User: The target is ADP-ribosyl-(dinitrogen reductase) hydrolase from Acinetobacter: MTCDEPDLEFHFSTQILQKLDEKHGVTIEEVYEAFDNSDGRTLIDTREKHKSNPPTEWFISQTRKGRSLKICYVFDPDTNTIFVKTAYEPNQEEVRIFNKYA

The starting nanobody, numbered sequentially along the chain, is: QVQLQESGGGLVQPGGSLRLSCAASGFTFKYYGMYWVRQAPEKGLEWVSSIMRIPNRTYYKDSVKGRFTVSRDNAKNTLYLQMNSLKPEDAAQYYCARIAEFGDSGEVHEYRGQGTQVTVSS

Predicted structure:
């Protein structure tokens, strides 16, 4: 008997699915595209209200149609699961911070 | 406190190989993406490669694809960069880095080691 590593999984809670659709107008497909197009660079969000363990990470990437999205997520390496926390079009300040520091 | 210490640099002729190591401590290594950056004397910091725990785990600058391989050993808290087919333009101080933190006051904390020198000359 062997112990297989789990496949990579994306998790969107019911509340997150509703927020992405109703508040931000972002589809699950656009989130997948943004992850696929990423060069792997992220920032850790250590703001007190957003602290988590494993930490919350975010990055900015583009969908296949060129839409710029900021993606916030937590990755659990024990279950190989990405828990998406939000996705939306970043403002200019967020773009500047990501480009300078990520 | 986050500590990163690079090693494995040196002098190599064009076409040669080097393997860089980075020992990490002061944080839960397996939770964090890691990357390599480099700095040549007349240039600023340049991203080289990233390794993450999410899809497409490894990422490379176009000019090093196929020549460099980034890897990590979470049990040993160590990041690696295997550099093959080295070119003179690869000569630089190479730094191991952990992903940066965005804090409450808008400040960003960057984490890099002291670097290790790679020299490529005939």

Advisor: Every structure and outcome here comes from computation, with no affinity measured.

User: The binder's A100, in CDR3, forms a backbone-to-backbone hydrogen bond with target I44. Does A100V make this a better binder?

Advisor: No, it is predicted to be a worse one. No reliable pose emerges, so contacts cannot explain why. Valine branches close to the backbone and may crowd the pairing with target I44.

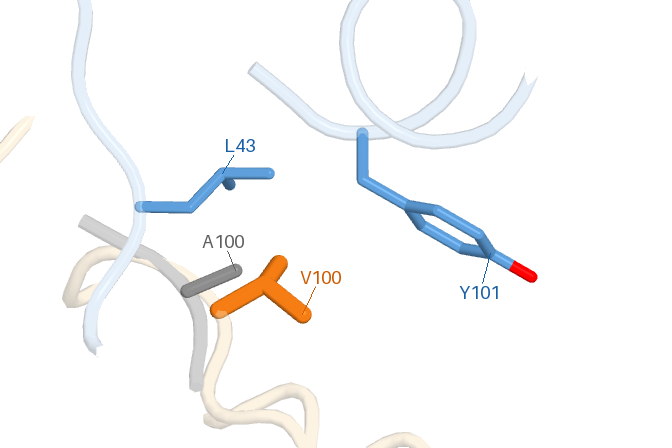
A100V near target L43 and Y101, with the old side chain gray, the new one orange and target residues blue. The close-ups each come from a single predicted structure, whose polar contacts are dashed; the description keeps to bonds found in a majority of the models.

User: Sort A100Y, at that same alanine paired with target I44, into one of three bins: stronger binder, weaker binder, or no change.

Advisor: Weaker binder, by prediction, so the starting design remains the incumbent. The complex is too uncertain to interpret, though a broad, rigid ring may fit poorly here.

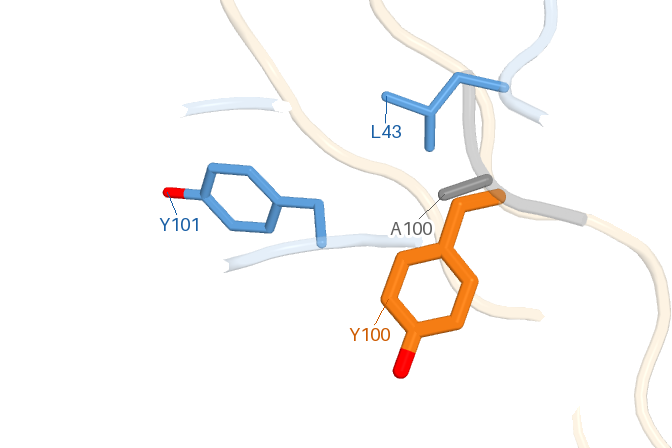
A100Y beside target L43 and Y101.

User: Further along CDR3, V108 rests against target Y101. Characterise the binding outcome of V108M.

Advisor: Impaired binding is expected, with no dependable pose. Compact valine may sit against the tyrosine ring more easily than a longer, flexible methionine.

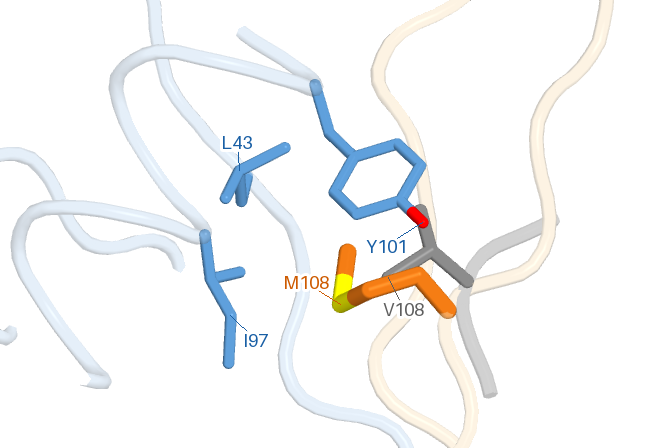
V108M with target L43, I97 and Y101.

User: Back at A100 and its backbone bond to target I44, does A100R make a better binder?

Advisor: Yes, the prediction says it does, and this variant becomes the incumbent. R100 keeps the bond, lies against target Y101 and hydrogen-bonds to that residue's backbone. Binder F102 also trades contact with target R47 for W58. Arginine's slender stem and polar tip probably provide reach and bonding that valine and tyrosine cannot match here.

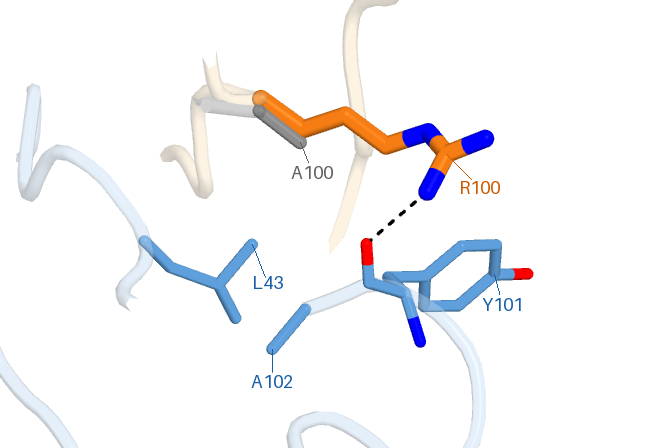
A100R with target L43, Y101 and A102.

User: G103 in CDR3 only grazes target T46 and R47. Is G103Q stronger, weaker, or no change?

Advisor: No change is predicted, so glycine stays. Glutamine likewise just skims those residues, apparently adding little. Binder F102 regains contact with target R47 without evident benefit.

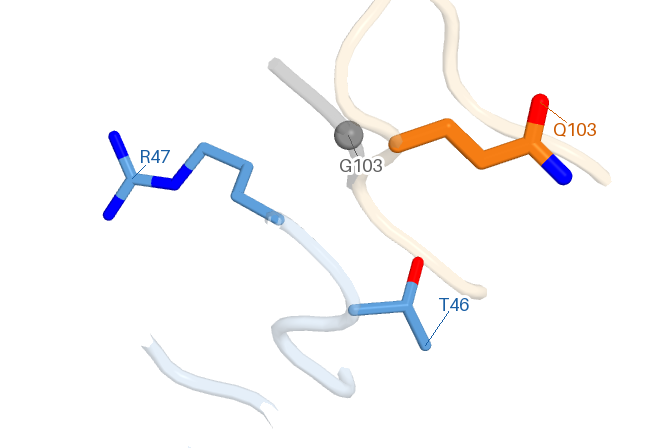
G103Q near target T46 and R47.

User: F102 in CDR3 hydrogen-bonds through its backbone to target I44 and T46, and packs against W58 and I97. Characterise the outcome of F102D.

Advisor: Severely impaired binding is predicted, and no credible pose forms. Aspartate probably loses the hydrophobic packing while putting a charge where shedding water is costly.

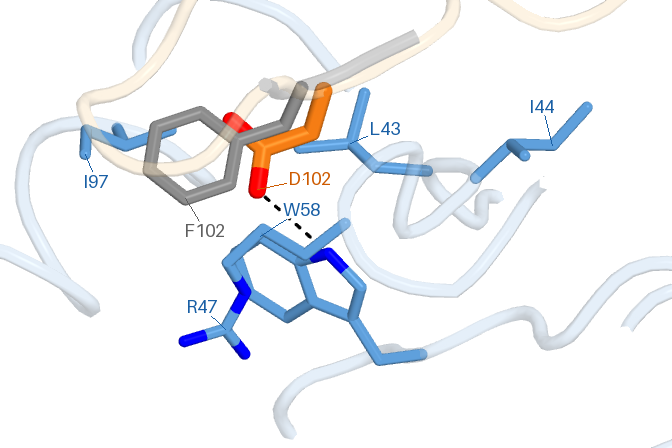
F102D among target L43, I44, R47, W58 and I97.

User: Its binder neighbour E101 lies against target I44 and T46. Does E101V make a better binder?

Advisor: No, a far worse one in the prediction. Without a trustworthy pose the cause is unclear: losing the acidic group may matter, or branching may disturb the backbone pairing on either side.

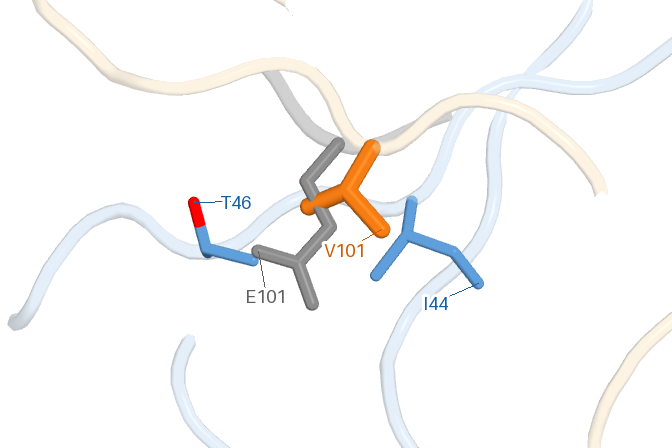
E101V beside target I44 and T46.

User: Binder R100 bonds to the backbones of target I44 and Y101 and leans on that tyrosine. Which bin takes R100P: stronger, weaker, or no change?

Advisor: Weaker binder, by a large computed margin, with no convincing pose. Proline lacks a backbone NH, restricts the loop's shape and has none of arginine's reach, so it plausibly disrupts both attachments.

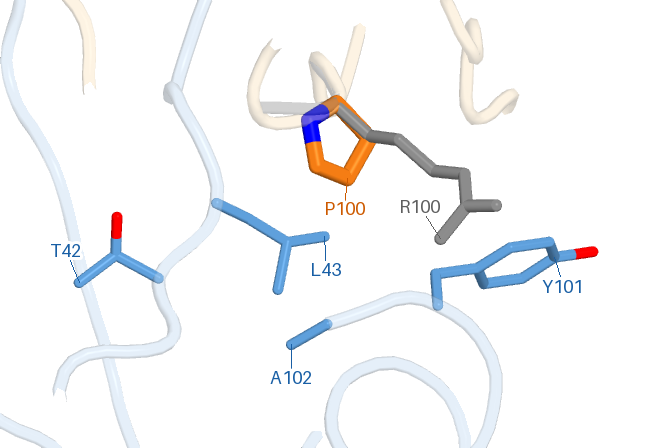
R100P with target T42, L43, Y101 and A102.

User: Characterise F102L, which replaces the binder's ring against target W58 and I97.

Advisor: Essentially unchanged binding is predicted, and the incumbent keeps F102. Leucine retains the backbone bonds to target I44 and T46 and the packing with I97, but loses W58. An aromatic ring therefore seems dispensable.

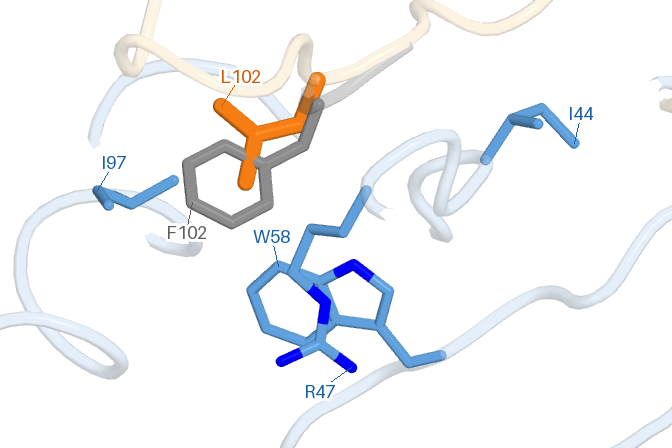
F102L with target I44, R47, W58 and I97.

User: D104 in CDR3 contacts target R47 and hydrogen-bonds to the backbone of E48. Does D104H make a better binder?

Advisor: No, it is modelled as a worse one. Histidine still meets target R47, and binder F102 now does too, but the E48 bond disappears. That loss, perhaps along with removing a negative charge near arginine, is the likely cost.

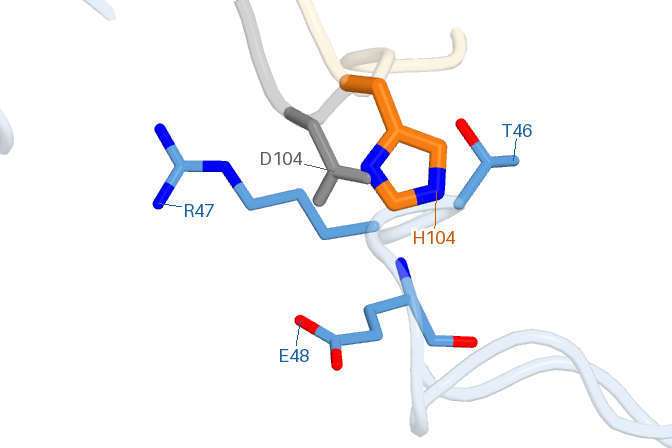
D104H near target T46, R47 and E48.

User: In CDR2, Y59 sits against the target's loop residues D39 and G40. Sort Y59T: stronger, weaker, or no change?

Advisor: Stronger binder, as computed, and T59 joins R100 in the incumbent. Threonine only brushes target D39, so the contacts do not explain the gain. Possibly the bulky ring hinders how CDR2 settles against this loop.

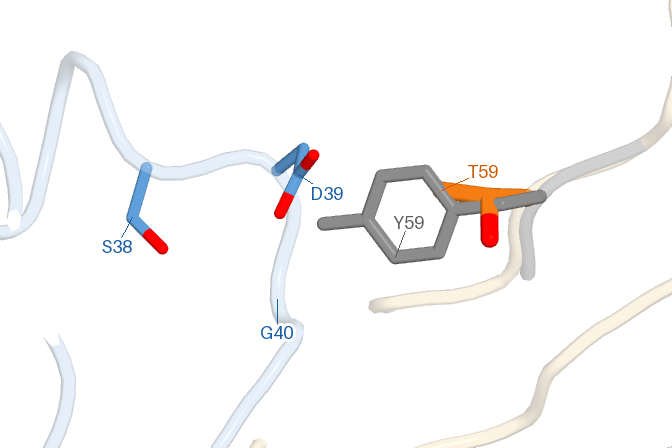
Y59T beside target S38, D39 and G40.

User: Characterise E101D, which shortens the binder side chain touching target I44 and T46.

Advisor: Predicted binding is about unchanged, so E101 stays. Aspartate keeps both contacts, and binder R57 picks up target D39. Set beside the valine result, this suggests that acidity or the absence of branching near the backbone matters more than length.

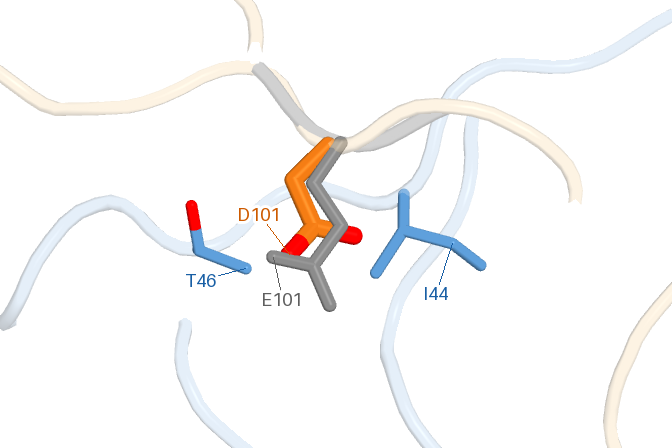
E101D with target I44 and T46.

User: Binder D104 still touches target R47 and bonds to the E48 backbone, but also sits near E48's negative charge. Does D104Y make a better binder?

Advisor: No, a worse one is predicted. Tyrosine removes the like-charge pairing and keeps the R47 contact, yet loses the hydrogen bond, as histidine does. Aspartate's interactions appear to outweigh any repulsion.

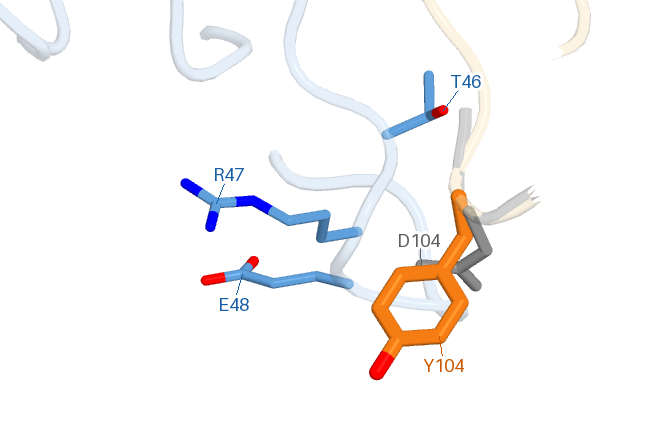
D104Y near target T46, R47 and E48.

User: The binder's P55, in CDR2, makes only glancing contact with target E5, F75 and N80. Is P55Q stronger, weaker, or no change?

Advisor: Stronger binder, according to the prediction, and Q55 is carried forward. Glutamine reaches target L8. That contact may help, as may freeing the loop from proline's constraint; this variant cannot separate the two.

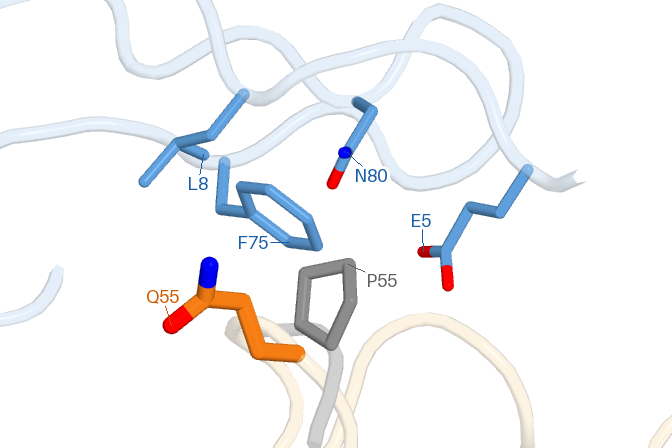
P55Q with target E5, L8, F75 and N80.

User: Binder F102 still pairs with the backbone of target I44 and T46 and touches W58 and I97. Characterise F102V.

Advisor: Improved binding is predicted, making this the incumbent. Valine preserves all those interactions and adds packing against target L43. Its short, branched shape seems to fit this hydrophobic patch more snugly than the ring.

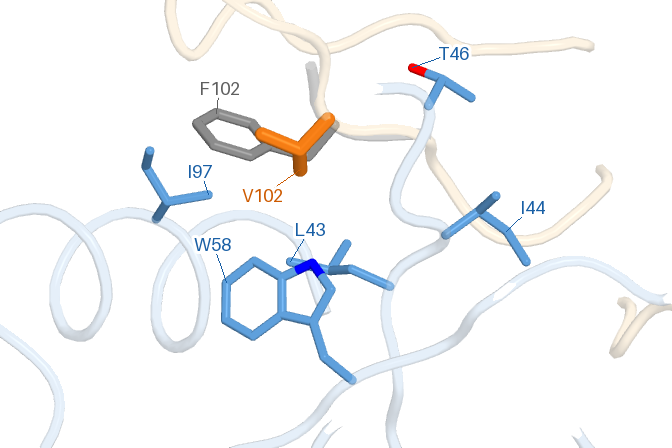
F102V among target L43, I44, T46, W58 and I97.

User: With V102 nestled against target L43, W58 and I97, does V102L make a better binder?

Advisor: No, it is expected to be worse. Leucine keeps the backbone bonds and target I97 but loses L43 and W58. Branching one carbon further out probably misplaces its methyl groups, consistent with leucine merely matching phenylalanine earlier.

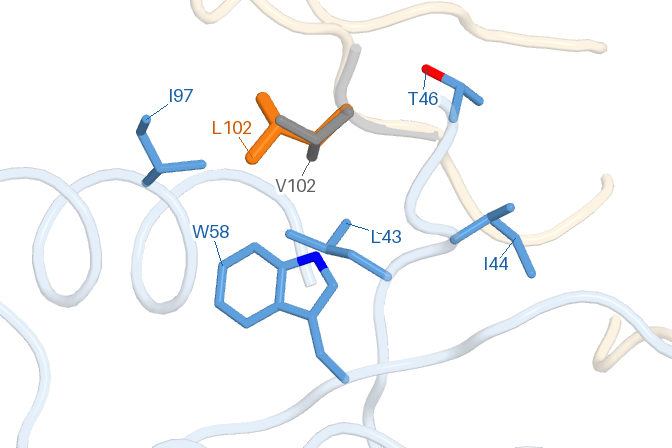
V102L among target L43, I44, T46, W58 and I97.

User: I99 in CDR3 presses against target I44 and E57. Sort I99L: stronger, weaker, or no change?

Advisor: No change in predicted binding, so I99 stays. Leucine holds on to target I44 and gives up E57, suggesting that the hydrophobic contact is the more important one.

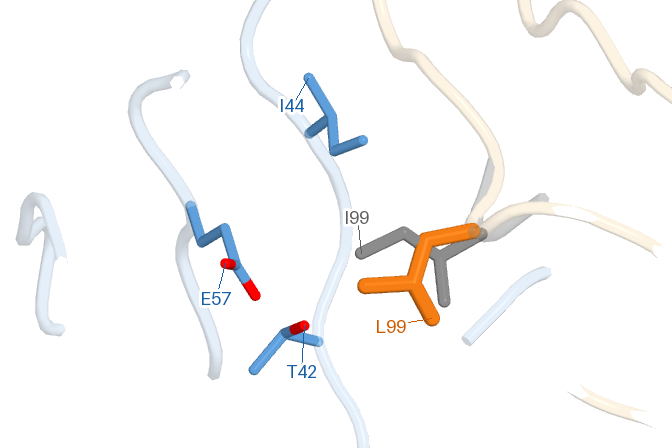
I99L with target T42, I44 and E57.

User: Which design is best overall?

Advisor: The variant carrying P55Q, Y59T, A100R and F102V is predicted to bind far better than the start, with a confidently modelled interface. Its sequence is: QVQLQESGGGLVQPGGSLRLSCAASGFTFKYYGMYWVRQAPEKGLEWVSSIMRIQNRTTYKDSVKGRFTVSRDNAKNTLYLQMNSLKPEDAAQYYCARIREVGDSGEVHEYRGQGTQVTVSS

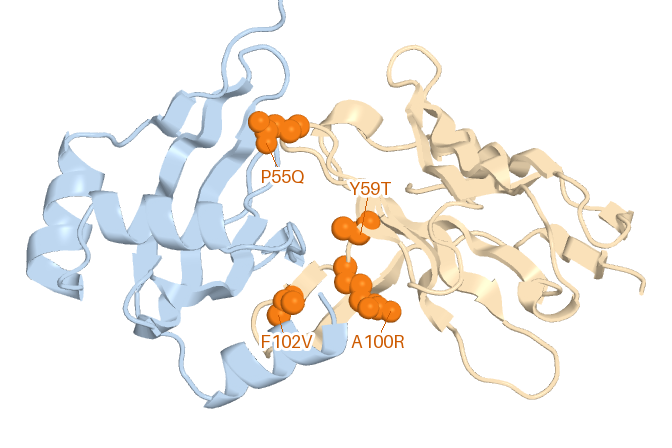
The final complex, with the target pale blue, the binder pale orange and side chains differing from the start as orange spheres.

User: What does this target want from a binder?

Advisor: The predictions favor a CDR3 whose backbone, at positions 100 and 102, pairs with target I44 and T46. Around that pairing they favor arginine at 100 to reach target Y101, a compact hydrophobic valine at 102 against target L43, W58 and I97, and aspartate at 104 to bond with the target's E48 backbone. Either acidic residue serves at binder position 101, and isoleucine or leucine at 99.

In CDR2, they prefer glutamine to proline at 55 and threonine to tyrosine at 59, though neither is a prominent contact in the final complex. There, binder I54 meets target L8, Y73, F75 and I82. In CDR1, K30 forms a salt bridge with target D78, while Y31 and Y32 pack around target P55. No substitution tests these contacts of I54 and CDR1.

The predictions argue most strongly against proline at binder position 100, valine at 101 and aspartate at 102. They also disfavor valine or tyrosine at 100, histidine or tyrosine at 104, and methionine at 108.